User: The target is the transcriptional activator HlyU from Oxalobacteraceae.

Target sequence: MPIKYVDFYEVNYTAERLRGCKLWGAYVAIYAPSPNPMHRVNLVKKRRVSADHQFTTEADAMAEAGEAAVKLVERRQRRYVFHP

Starting binder: GSLSRDEADRLYNALMRILRRMRRQGEHDLAERLERYARLFMAIQLALNGEDEAAAAEEGAEPSAEELAELAQEAEYTLADIMEIIREFLRRQ

A model of the two together, with the target as the first chain:
Amino acid sequence: MPIKYVDFYEVNYTAERLRGCKLWGAYVAIYAPSPNPMHRVNLVKKRRVSADHQFTTEADAMAEAGEAAVKLVERRQRRYVFHP
Amino acid sequence: GSLSRDEADRLYNALMRILRRMRRQGEHDLAERLERYARLFMAIQLALNGEDEAAAAEEGAEPSAEELAELAQEAEYTLADIMEIIREFLRRQ
């Protein structure tokens, strides 16, 4: 499962074949690191995004999953800002 | 636990004031630790208040009661760690 790190957040995103058809869905999950090693908090459980769209290729679903994941994290970062 | 949006905002502002004070006083190790826990705590509060879910989540993708309970427990542990860091800062004064 592809992983992307956006500042504080770990974002998992993937494309998966939809049951009973040759189309693909886009999925995301969001984690936050714990200061304790080997522990992370699941902020957003793995779920389908852009569910109104069934993608004809894995690549298109993967691109949507990645784009949606970044948008979710960017929104969260704007609410509570931490600066060094 | 779960804080209201207003309570979370007030706590965030209080934590930022404490972080700035720690940095001004040269307590950079405590400030770095507090920031990491504060970031986690606020991220959990956003998840508990449902703001994480409105942006891109599907209808019917609301967290289960079990997921909310797990997040609330993580928030409680994180807050306890925050308070210990602040207590250590006060002891150094």

All structures and binding outcomes discussed here are computed predictions, not measurements.

The first variant is D9M/E74R. Binder D9, in helix 1, forms a salt bridge with target R79 and a hydrogen bond with Y80. Binder E74, in helix 4, hydrogen-bonds to target H39 and rests against V41. Is the pair favourable or unfavourable for binding?

Model: Strongly unfavourable, by prediction. The binder no longer settles into a reliable pose. Losing either acid's polar contacts could be responsible, and this variant cannot separate them.

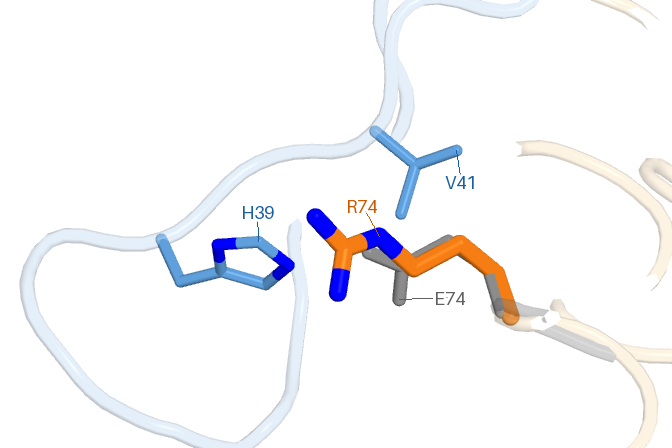
E74R overlaid on the earlier pose near target H39 and V41, with the old side chain gray, the new one orange and target residues blue. These views use one predicted model apiece and draw its polar contacts as dashes; only those that persist from model to model count as bonds in the text.

User: Could D9W alone, replacing the aspartate that holds target R79 and Y80, boost affinity?

Model: No, it is expected to reduce binding sharply, and no dependable complex emerges. Both nonpolar replacements remove a charge that complements target R79, which suggests that the aspartate helps anchor helix 1.

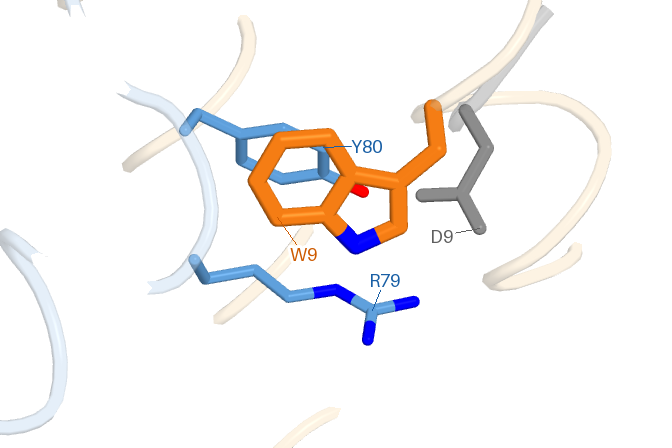
D9W overlaid on the earlier pose, beside target R79 and Y80.

User: Binder L46, in helix 2, lies against target R76, R79 and Y80. Should L46I go into the affinity-maturation round?

Model: Yes; it is predicted to boost binding, and this becomes the best design so far. Isoleucine meets the same residues, so the contacts alone do not explain the gain. Its branching may fit better between the tyrosine ring and the arginines' hydrocarbon stems.

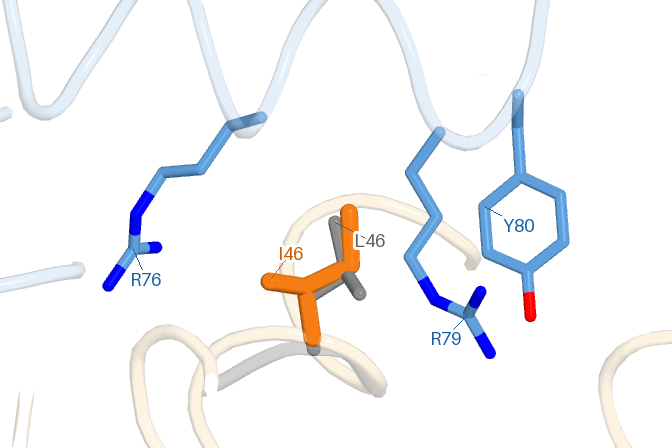
L46I with target R76, R79 and Y80.

User: In helix 2, binder E35 touches target F82, while binder R39 forms a salt bridge with target D7 and lies against F8 and F82. Quick question: does E35R/R39K make it bind better?

Model: No, modelled binding is far worse. Binder R35 only grazes target P84, and binder K39 keeps just target F8. Binder R36 picks up target P35, but helix 1 loses its hydrogen bonds to target Y80 and V81. The hold on the target's C-terminal tail seems to loosen, through either swap or both.

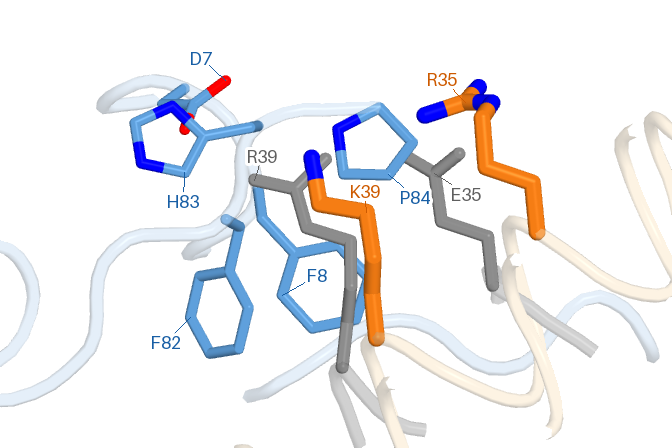
E35R/R39K with target D7, F8, F82, H83 and P84.

User: E74D shortens the binder glutamate that reaches target H39 and V41. State whether it is favourable or unfavourable.

Model: Unfavourable, with a large predicted loss. Aspartate still touches target V41 but drops the H39 hydrogen bond, and helix 1 again loses its bonds to target Y80 and V81. Since the charge is unchanged, glutamate's reach is probably what matters.

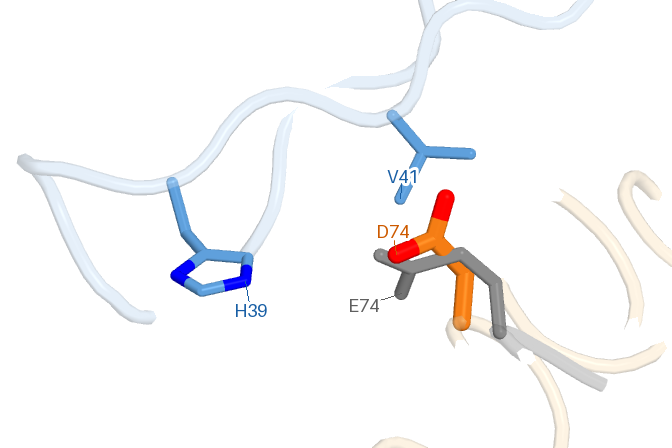
E74D beside target H39 and V41.

User: Binder D81, in helix 4, has no consistent contact with the target. Could D81H strengthen binding?

Model: No, computed binding stays level, and the swap is not kept. Histidine finds no partner either, as might be expected away from the interface. Elsewhere, binder E58 comes near the like-charged target D52, with no evident cost.

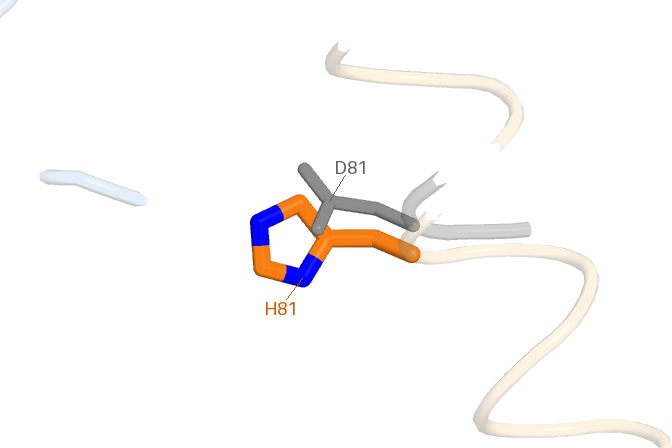
D81H, with no target residue near enough to draw.

User: Binder L40, in helix 2, sits against target F8, S34 and V41 in the best design so far. Should L40M go forward?

Model: No; it is predicted to undermine binding. Methionine keeps those neighbours and adds target A32 and P33, so wider contact does not guarantee a better fit. Its flexible chain may be costlier to hold in place than the more compact leucine.

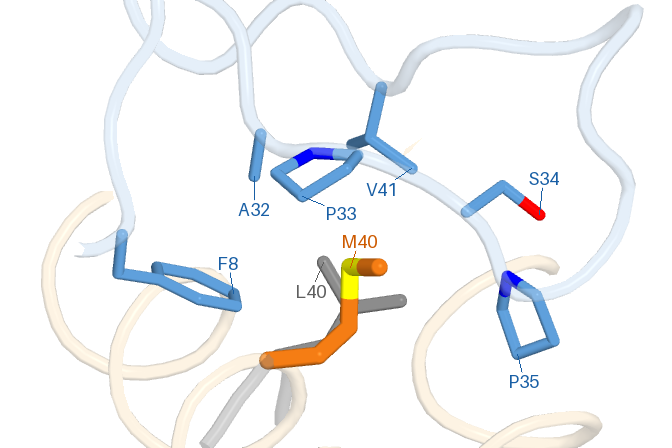
L40M among target F8, A32, P33, S34, P35 and V41.

User: Binder Y12, in helix 1, lies along target Y80, V81 and F82 and hydrogen-bonds to the V81 backbone. Binder I46 contacts target R76, R79 and Y80. Does Y12W/I46E bind better?

Model: No, it is modelled to bind worse. Tryptophan keeps target Y80 and V81 but loses F82 and the hydrogen bond, while glutamate only brushes its neighbours. Target F82 trades binder A38, R39 and M42 for binder R20 and R23. A displaced tail and looser packing at binder position 46 could both contribute.

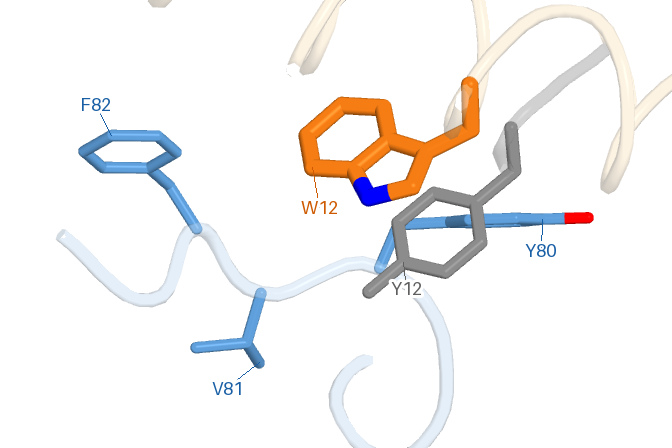
Y12W with target Y80, V81 and F82.

User: R39F/E62Y replaces the binder arginine that engages target D7, F8 and F82, plus a loop glutamate with no lasting contact. Could it raise affinity?

Model: No, predicted binding falls steeply, and the binder's placement becomes uncertain. R39F is the likelier cause, though it is not isolated. Phenylalanine cannot pair with target D7, and the earlier lysine also lost that bridge, hinting that arginine's shape matters along with its charge.

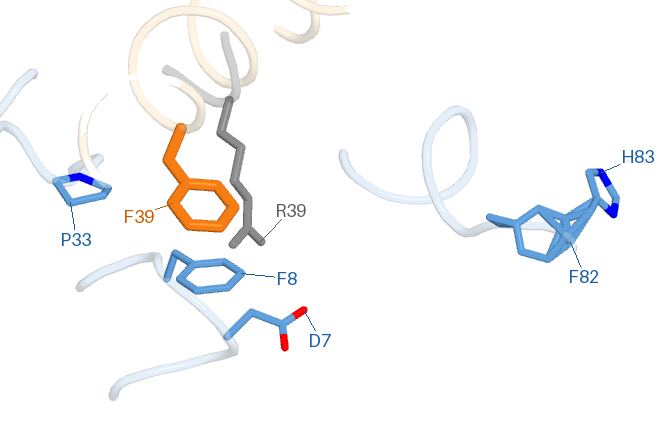
R39F near target D7, F8, P33, F82 and H83.

User: In helix 2, binder I46 rests on target R76, R79 and Y80, and binder A47 on target L43. Does I46E/A47E belong in the maturation round?

Model: No; it is expected to weaken binding. Binder E47 keeps target L43 and gains a salt bridge with R76, but binder E46 merely skims target R79 and Y80. Both variants containing I46E fare worse, suggesting that this spot needs nonpolar packing despite the surrounding arginines.

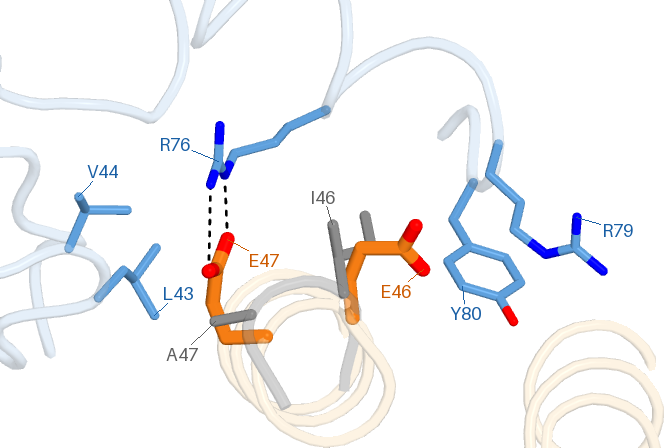
I46E/A47E with target L43, V44, R76, R79 and Y80.

User: Binder E58, in a loop, has no stable target contact in the best design so far. Quick question: does E58I improve binding?

Model: Yes, predicted binding goes up, and E58I is carried forward with L46I. Isoleucine nestles against target A68 and L72, and its backbone hydrogen-bonds to that of target S50. It probably helps by covering a hydrophobic patch poorly suited to glutamate.

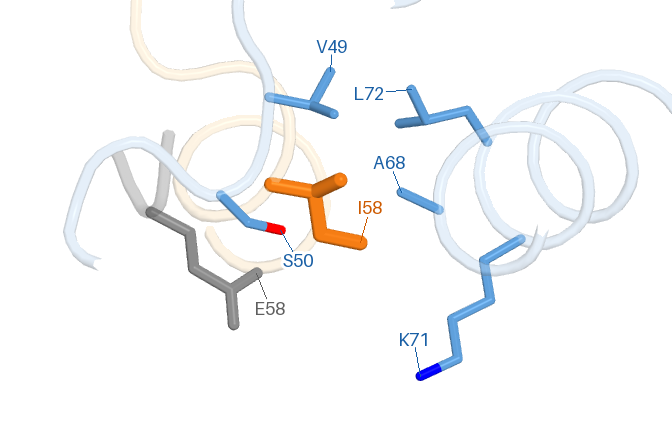
E58I near target V49, S50, A68, K71 and L72, with the old binder overlaid on the new pose.

User: Binder A47 touches target L43, while binder E66, in helix 4, has no regular partner. Is A47S/E66A favourable or unfavourable?

Model: Favourable in the prediction, so both swaps join the best design so far. Binder S47 hydrogen-bonds to target R76 and the L43 backbone, while binder A66 stays out of contact. The binder's A43 backbone also bonds to target R76, although salt bridges from binder E51 and D52 to target R76 and R75, respectively, are lost. Serine's small hydroxyl plausibly suits this polar spot, but neither swap is tested alone.

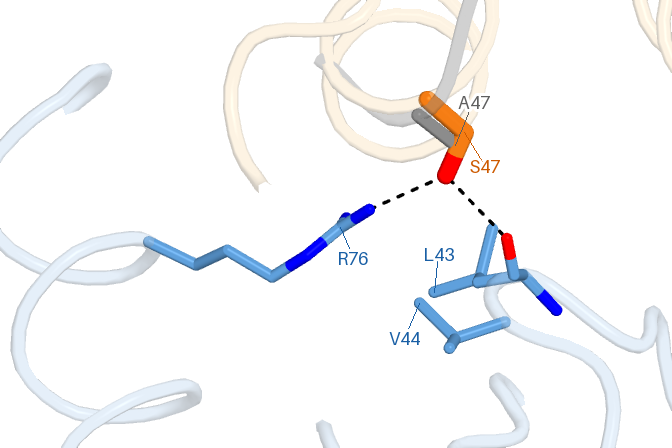
A47S beside target L43, V44 and R76.

User: Y12G removes the binder ring that spans target Y80, V81 and F82, along with its bond to the V81 backbone. Could that boost affinity?

Model: No, it reduces computed binding. Glycine scarcely reaches target V81 and F82, and binder D9 loses its bond to target Y80. Target F82 leaves binder E35 and M42 and meets binder L15 and L19. As the tryptophan variant also hinted, tyrosine's ring and hydroxyl seem to position the tail together.

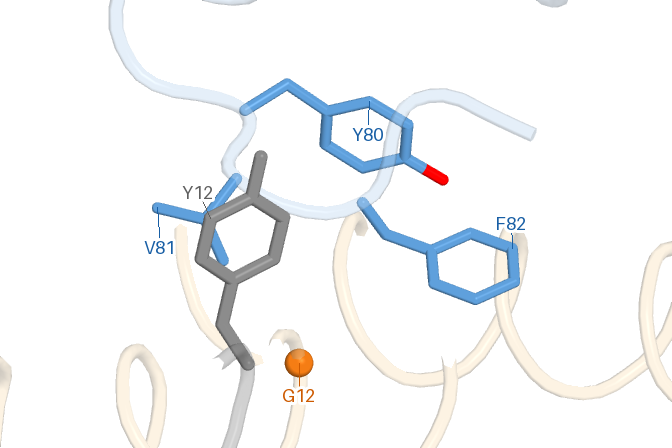
Y12G with target Y80, V81 and F82.

User: Binder A57, in the loop, makes only glancing contact with target L72. Should A57G go into the maturation round?

Model: Optional; predicted binding seems unaffected, so alanine stays. Glycine lightly brushes target R48 through A51, and the backbone hydrogen bond to target R47 passes from binder A61 to G60. The loop apparently exchanges comparable contacts.

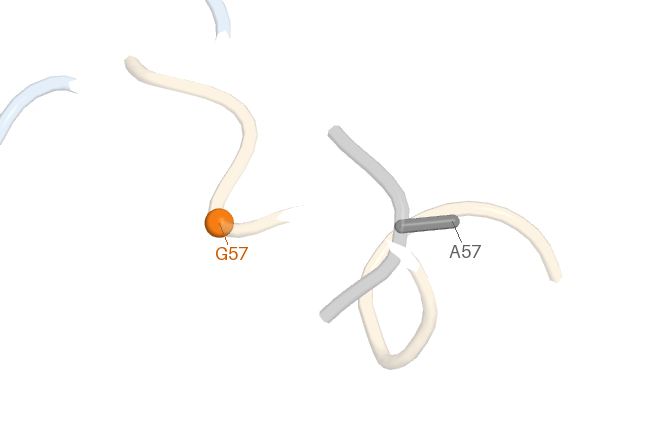
A57G with the old binder overlaid on the new pose and no target residue near enough to draw.

User: Binder E35 leans on target F82, and binder E62, in the loop, just grazes target R47. Does E35R/E62P make it bind better?

Model: No, it is predicted to bind far worse, with no trustworthy pose. Both variants containing E35R suffer large losses, which casts suspicion on that charge reversal. It never appears alone, however, and proline could also distort the loop.

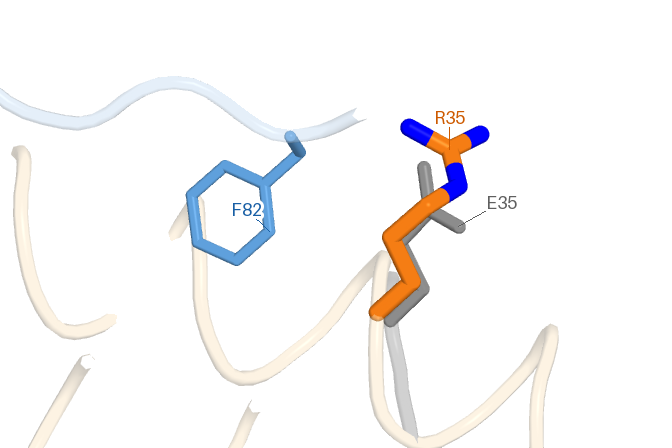
E35R overlaid on the earlier pose, beside target F82.

User: Binder E67, in helix 4, lies against target K45 and forms a salt bridge with R47. State whether E67D is favourable or unfavourable.

Model: Neither; it looks neutral in the prediction, and glutamate stays. Aspartate still touches target K45 and now pairs with it instead of R47. With neighbouring basic residues available, either acid can apparently find a partner.

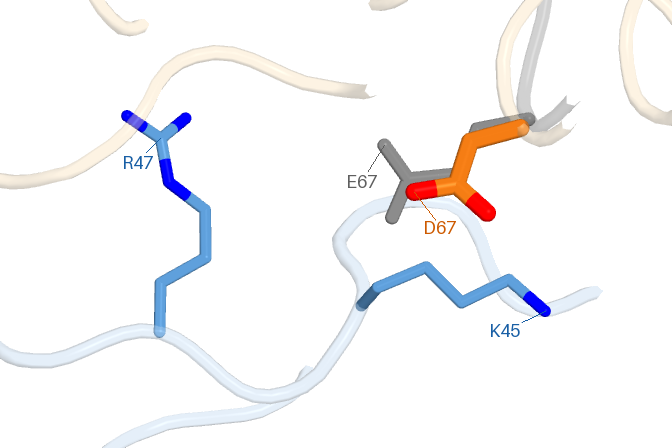
E67D with target K45 and R47.

User: Which design is best overall?

Model: The one carrying L46I/A47S/E58I/E66A. It has a confidently modelled interface and is predicted to bind far better than the starting binder.

Final sequence: GSLSRDEADRLYNALMRILRRMRRQGEHDLAERLERYARLFMAIQISLNGEDEAAAAIEGAEPSAAELAELAQEAEYTLADIMEIIREFLRRQ

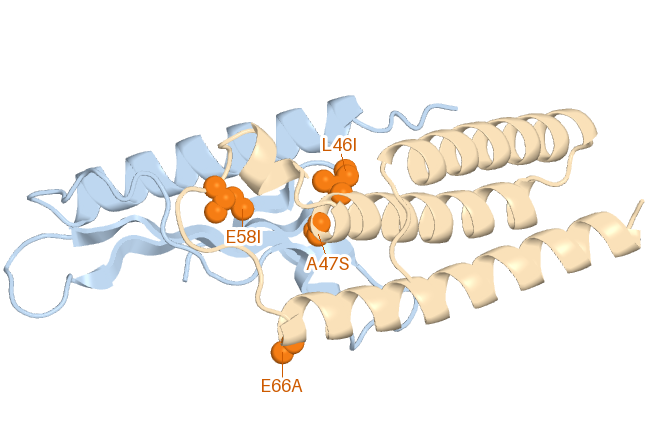
The whole final complex, with the target pale blue, the binder pale orange and side chains that differ from the start as orange spheres.

User: What does this target want from a binder?

Model: The predictions favour a firm hold on the target's tail, from R79 to F82. That calls for an acid at binder position 9 to pair with target R79, and a tyrosine at binder position 12 to bond to the target V81 backbone. Binder M16, E35, A38, R39 and M42 surround target F82, with the arginine also reaching target D7.

Along binder helix 2, they favour leucine over methionine at 40 and isoleucine at 46. A small hydrogen-bonding serine suits 47, though its support comes from a paired swap. In the binder loop, a hydrophobic residue at 58 covers target L72. In helix 4, binder position 74 appears to need glutamate's length to reach target H39, whereas position 67 accepts either acid. Binder positions 57 and 81 tolerate the swaps tried.

The predictions argue against putting a bulky nonpolar residue at binder position 9, removing the ring at 12 or shortening the acid at 74. Less directly, because these swaps come only in pairs, they also discourage replacing binder R39, reversing the charge at 35, or placing glutamate at 46 simply because target arginines are nearby.